The target was a bacterial protein containing a DUF2237 domain. The site of interest was made mostly of loops, bordered by short stretches of helix and strand, and it mixed aromatic side chains with charged ones.

The target sequence: MIKNILGTELLACSYDPMTGAFRDGFCKYSDLDPGLHIVAAKVTEGFLEWNKARGNDLVSPKPQWSFPGLKPGDWWCICMGVWLKSKEAGHPLHLRLESCNEKMLEYVSLETLKAWEYKE

The binder, a nanobody, started from this sequence: QVQLVESGGGLVQAGGSLRLSCAVSGRDLGLYALGWFRQAPGKEREFVAGISWSDGSAYVADSAKGRFTISRDNAKNSVYLQMDSLKPEDTALYYCAAALNPLSFGDDPELSVKYWGQGTQVTVSS

Backbone model:
Amino acid sequence: MIKNILGTELLACSYDPMTGAFRDGFCKYSDLDPGLHIVAAKVTEGFLEWNKARGNDLVSPKPQWSFPGLKPGDWWCICMGVWLKSKEAGHPLHLRLESCNEKMLEYVSLETLKAWEYKE
Amino acid sequence: QVQLVESGGGLVQAGGSLRLSCAVSGRDLGLYALGWFRQAPGKEREFVAGISWSDGSAYVADSAKGRFTISRDNAKNSVYLQMDSLKPEDTALYYCAAALNPLSFGDDPELSVKYWGQGTQVTVSS
Repeated sequence: MIKNILGTELLACSYDPMTGAFRDGFCKYSDLDPGLHIVAAKVTEGFLEWNKARGNDLVSPKPQWSFPGLKPGDWWCICMGVWLKSKEAGHPLHLRLESCNEKMLEYVSLETLKAWEYKE
Repeated sequence: QVQLVESGGGLVQAGGSLRLSCAVSGRDLGLYALGWFRQAPGKEREFVAGISWSDGSAYVADSAKGRFTISRDNAKNSVYLQMDSLKPEDTALYYCAAALNPLSFGDDPELSVKYWGQGTQVTVSS
């Protein structure tokens, strides 16, 4: 059983858009994924613009690599380092905790991650 | 393991052309997309173009669209970046890179790179 940061079963982050390093909807860990796409986060306009300005265009679709292009409000499995960098840069993203891979606890305390829980 | 060795960099006048080559070796190359990144002085490394090793599907970043073409030659285990209509802004250290195909430069392309080359310098003079 793959676990989330809460110690329960990892839930799907999103099927629409279809996310995950393996495009199966889940923020799974793999040693083949050095970016660690393990953070289930709700992307914002500010985050997308910030990334585009630094050379990381997450808005444009790239269908040859199963990347659908993101819109504000989409849930996506974000790289661990990108989540940390965007938070530091003033573009923090809220989290779907049950869909955040337990591997994140190697980098950030549970207390900090809970503080960023998305609440409707 | 995948190893990547770039060649073909140099000095070229604005408006000119240059072709970069990346010699690729390793196991299971069909699992990877190969591509090019560049880093200009004082800037972060940025994605330029990528190609799926298995089927040749390619993507070129907006900054290079219409001017650069990426291709691969499976028989020669090589990936090429043809750069036309070069501008001084294209001056950079160019890196060959490899990433697992589903991650393959779609989201967070630099962070998805598993293997990097050493880089080859391209300098475009006015």

Positions were numbered sequentially along each chain, without an antibody numbering scheme. Every structure and binding outcome here came from computational prediction rather than measurement.

The starting nanobody lay with its CDR3 across the site, while CDR2 met the target's K62, Q64 and W65. It served as the initial working design, the best so far, on which swaps were made and against which they were judged.

The first design swapped A to V at position 33, G to P at 106 and P to G at 109. Think of this set as a large downgrade to predicted binding. The binder's A33 had rested against target W65, G106 had made a backbone hydrogen bond to target K62, and P109 had grazed target N56. The variant could not be placed reliably. Proline restricts the backbone and glycine loosens it, so CDR3 may have changed shape, but no single swap could be blamed.

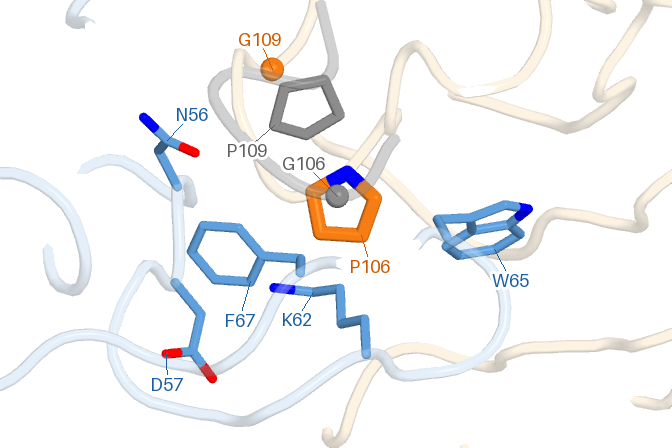
G to P at 106 and P to G at 109, overlaid on the earlier pose near target N56 and K62, with old side chains gray, new ones orange and target residues blue. Here and below, any dashes link polar atoms that lie close in one sampled model; only those that persist from model to model count as bonds in the text.

The next design swapped G to H at position 50, D to F at 108 and L to G at 111. One would expect it to bind far more weakly than the working design. The binder's G50 had only brushed target W65, but D108 had hydrogen bonded to target N56, and L111 had paired backbones with target G35 and leaned on C79. No dependable pose emerged, and the swaps' effects could not be separated.

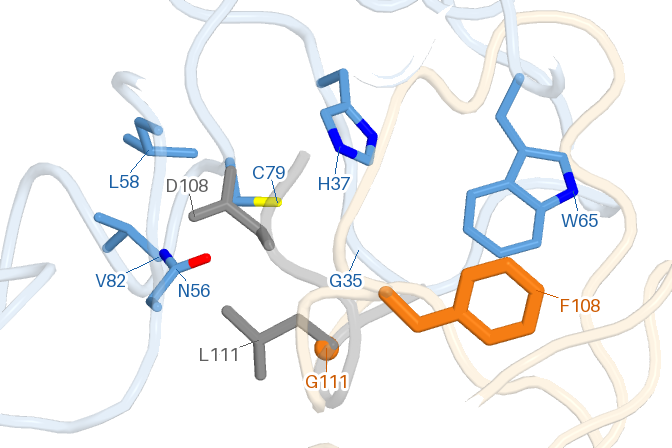
D to F at 108 and L to G at 111, overlaid on the earlier pose beside target G35, N56 and C79.

Then came S to R at position 104 alone. The verdict was sharply reduced predicted binding. The serine had sat against target W65 and hydrogen bonded to it, whereas the arginine variant had no trustworthy pose. A long, charged side chain perhaps could not fit where a small hydroxyl had.

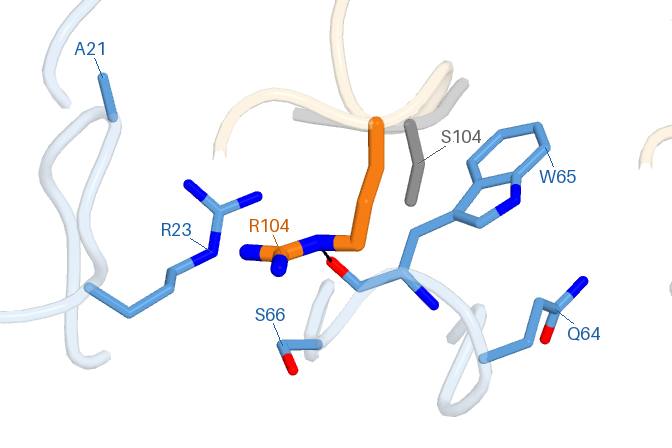
S to R at 104, with target R23, Q64 and W65.

Another design combined G to R at position 50, S to R at 52 and P to I at 102. Think of these as a major downgrade to modelled binding. All the original residues had lightly touched target W65, and the binder's P102 also skimmed target A21 and R23. The variant's placement was uncertain. Crowding near the tryptophan was one possible cause, and the loss of proline's stiffness another.

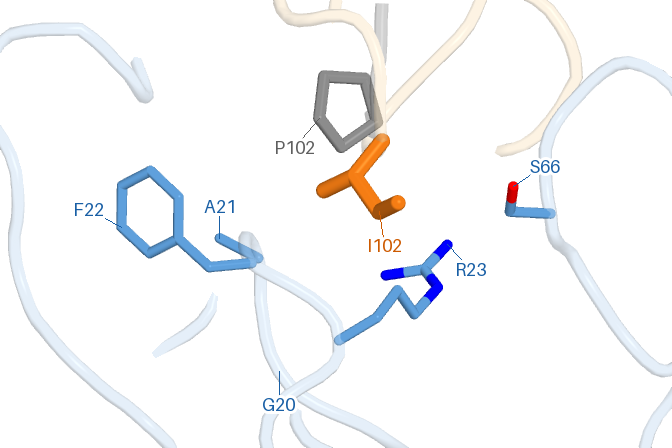
P to I at 102, near target A21, F22 and R23.

With D to Y at position 107, one would expect weaker binding than in the working design. The aspartate had formed a salt bridge with target R23 and hydrogen bonds with H37 and W76. Tyrosine left the pose unresolved, plausibly because its neutral ring could not replace a carboxylate among these partners.

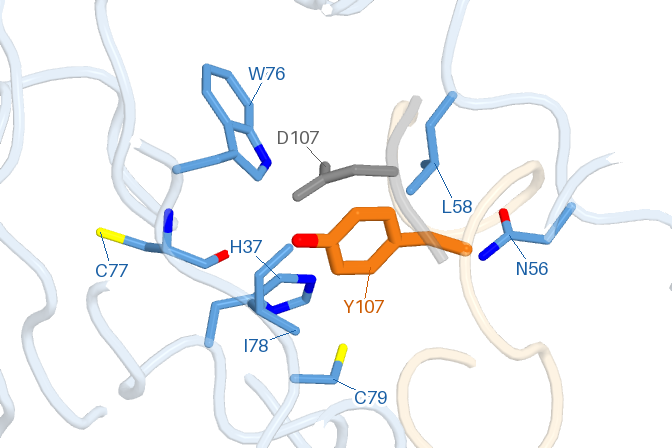
D to Y at 107, overlaid on the earlier pose beside target H37, L58 and W76.

The following design swapped L to I at position 100, F to H at 105 and K to R at 114. The computed verdict was greatly reduced binding. The binder's L100 had lain against target F22 and L32, F105 against target W65, and K114 had hydrogen bonded to the backbone of target D31. These fairly conservative swaps together left no credible pose, and the old contacts did not reveal which mattered.

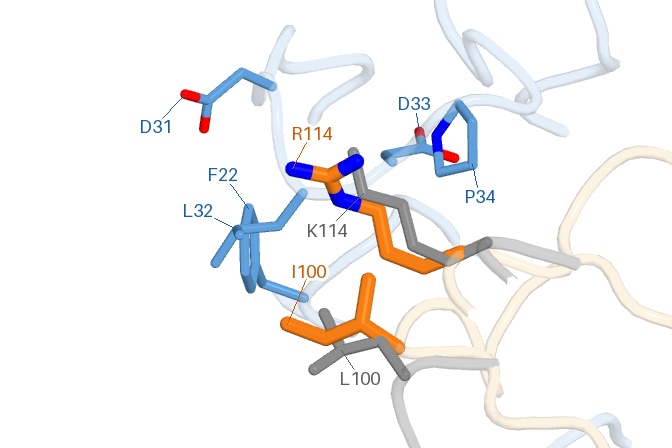
L to I at 100 and K to R at 114, with target F22, D31, L32 and P34.

Next were P to A at position 102, G to Q at 106 and S to Y at 112. Think of them as a steep downgrade to predicted binding. The binder's P102 and S112 had made only glancing contacts, the latter with target P34 and H37, while G106 had its backbone bond to target K62. The variant did not settle convincingly on the target, and the cause remained unclear.

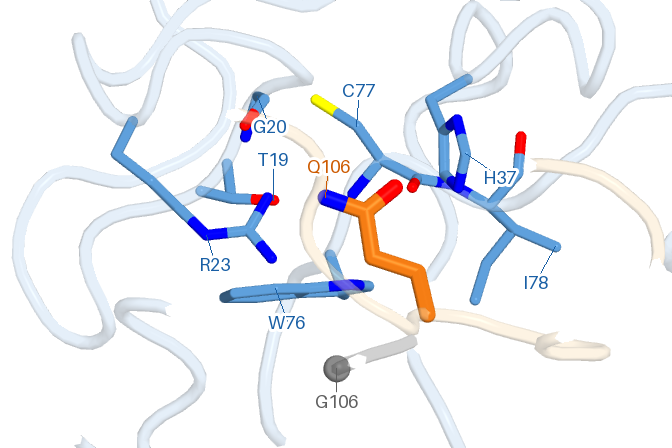
G to Q at 106, overlaid on the earlier pose, with target R23, H37 and W76.

With G to F at position 106 alone, one would expect far tighter binding than in the working design. In place of glycine's bond to target K62, phenylalanine packed against K62 and W65 and made a backbone hydrogen bond with target D57. An aromatic ring likely suited the surface offered by a tryptophan and a lysine's hydrocarbon stem. The pose also shifted. The binder's S57 gained a hydrogen bond to target W65, and its L100 and N101 engaged target A21, while its L103 left target A21 and D33 and its S104 stopped packing against W65. This became the working design.

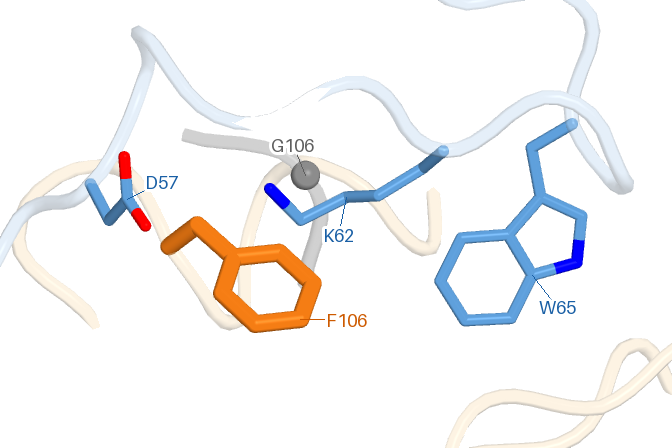
G to F at 106, with the old binder overlaid on the new pose beside target D57, K62 and W65.

On that background came N to I at position 101. The verdict was much reduced predicted binding. The asparagine had hydrogen bonded to the backbone of target G20 and A21 and rested on R23. The isoleucine variant had no reliable pose, suggesting that the polar amide helped to seat the loop.

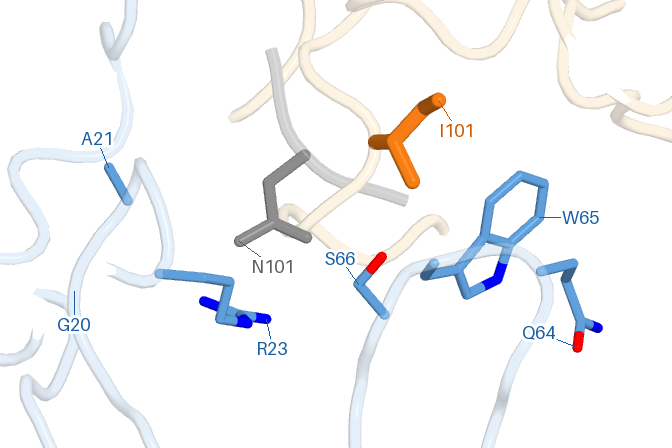
N to I at 101, with target G20, A21 and R23.

The next swap was L to D at position 103. Think of it as a large downgrade to computed binding. In the shifted pose, leucine had nestled against target R23, F67 and W76. Aspartate gave up that packing for a salt bridge with R23. The binder's N101 also lost its packing against that arginine, though its F105 gained contact with target W65. The new charge pair apparently could not repay the loss of hydrophobic contact.

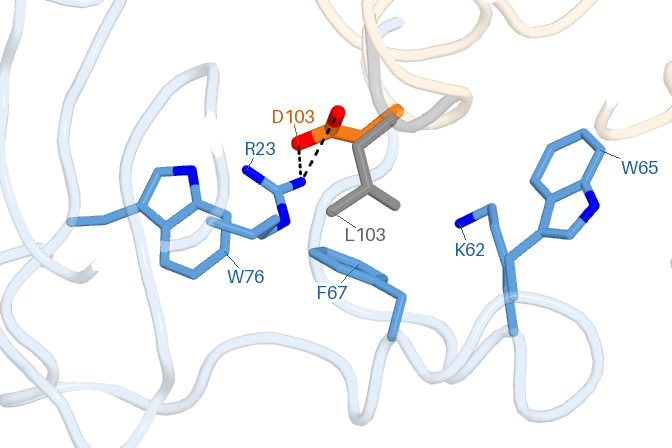
L to D at 103, among target R23, F67 and W76.

With Y to V at position 59, one would expect binding about as tight as in the working design. Valine touched target K62, Q64 and W65 just as tyrosine had, although the binder's A58 lost its backbone bond to Q64. The ring seemed dispensable, but with no gain the tyrosine stayed.

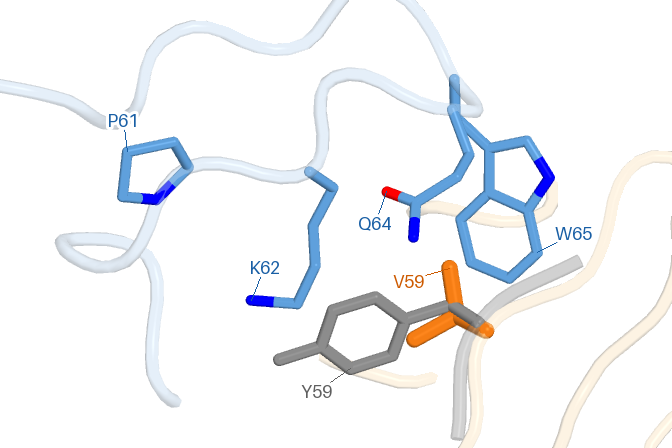
Y to V at 59, against target K62, Q64 and W65.

Then came D to E at position 107. The verdict was improved predicted binding. In the shifted pose, aspartate had hydrogen bonded to target H37 and touched L58. Glutamate kept both contacts and recovered the salt bridge with target R23 and the hydrogen bond to W76, probably through its extra methylene of reach. Elsewhere, the binder's N101 gained a hydrogen bond to target R23 and its L111 met target G81, while its F106 lost the backbone bond to target D57. The working design now carried F106 and E107.

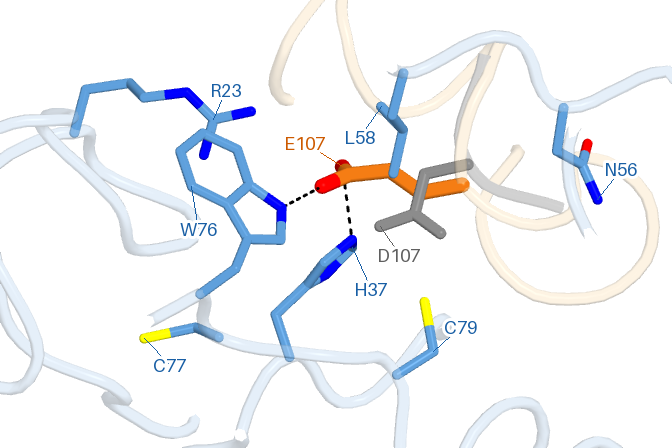
D to E at 107, with target R23, H37, L58 and W76.

The following swap was F to E at position 106. Think of it as a severe downgrade to modelled binding. Phenylalanine had pressed against target K62, whereas glutamate only grazed G55, N56 and K62 and made no salt bridge with the lysine. The binder's L103 also lost contact with target R23, and its E107 lost the bond to target W76. The ring's packing seemed to support its neighbours too.

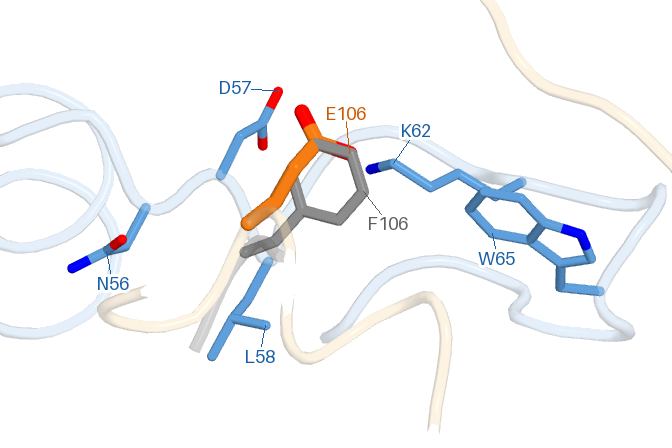
F to E at 106, near target N56, K62 and W65.

Another design swapped A to G at position 58, D to G at 108 and S to T at 112. One would expect it to bind more tightly than the working design. Positions 58 and 108 kept their backbone bonds to target Q64 and N56, respectively. The binder's D108 had by now been forming salt bridges with target R54 and K85 and touching V82. Glycine gave these up, but the binder's E110 took over the salt bridges. Threonine at 112 packed against target G35, which serine had only brushed. No swap could claim the credit alone, and all three entered the working design.

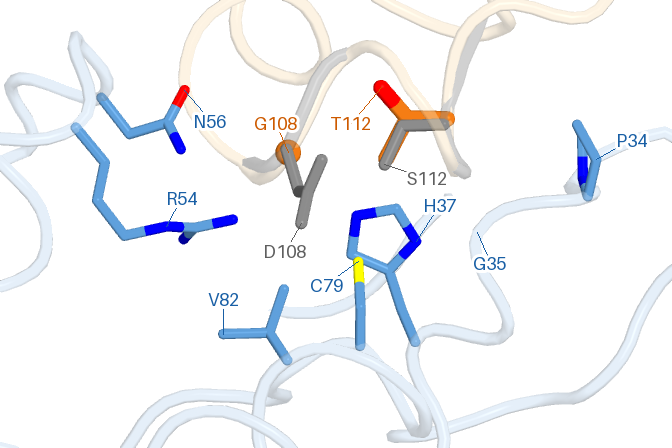
D to G at 108 and S to T at 112, with target G35, R54 and N56.

Then came Y to L at position 59. The verdict was essentially unchanged predicted binding. Leucine met the same target residues, K62, Q64 and W65, again suggesting that nonpolar contact sufficed without a ring. The tyrosine was retained.

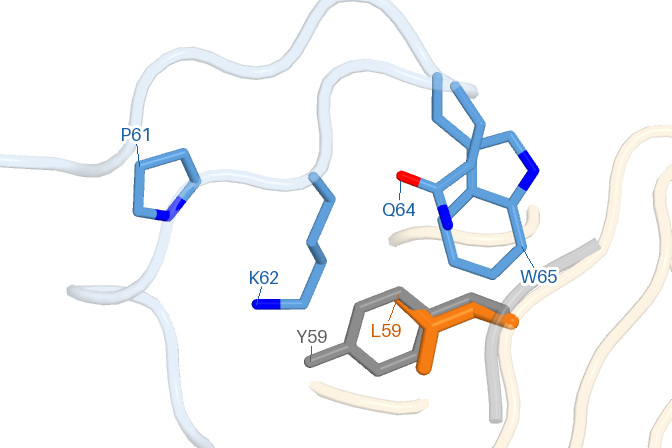
Y to L at 59, against target K62, Q64 and W65.

The best design overall carried A to G at position 58, G to F at 106, D to E at 107, D to G at 108 and S to T at 112. It had a confidently modelled interface and was predicted to bind far better than the start.

Its sequence: QVQLVESGGGLVQAGGSLRLSCAVSGRDLGLYALGWFRQAPGKEREFVAGISWSDGSGYVADSAKGRFTISRDNAKNSVYLQMDSLKPEDTALYYCAAALNPLSFFEGPELTVKYWGQGTQVTVSS

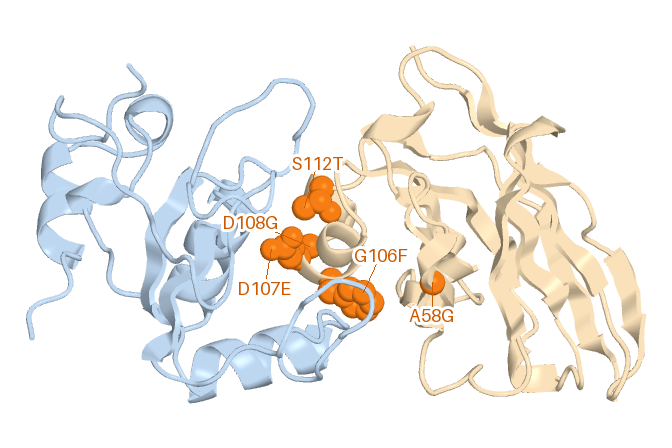
The final complex, with the target pale blue, the binder pale orange and the side chains that differ from the start as orange spheres.

The predictions favored a CDR3 that placed hydrophobic and acidic side chains side by side. They favored phenylalanine at binder position 106 against target K62 and W65, and leucine at 103 against target R23, F67 and W76. Position 107 did best with glutamate, reaching target R23, H37 and W76, and 101 with a polar amide beside target R23. The final model also paired the binder's E110 with target R54 and K85, set its L100 against target F22 and L32, and used backbone bonds at binder positions 58, 108 and 111, though these features were not tested singly. Position 59 accepted tyrosine, valine or leucine.

The predictions disfavored acids in the packing positions 103 and 106, even beside a positive target residue, as well as isoleucine at 101 and, in the starting pose, arginine at 104 or tyrosine at 107.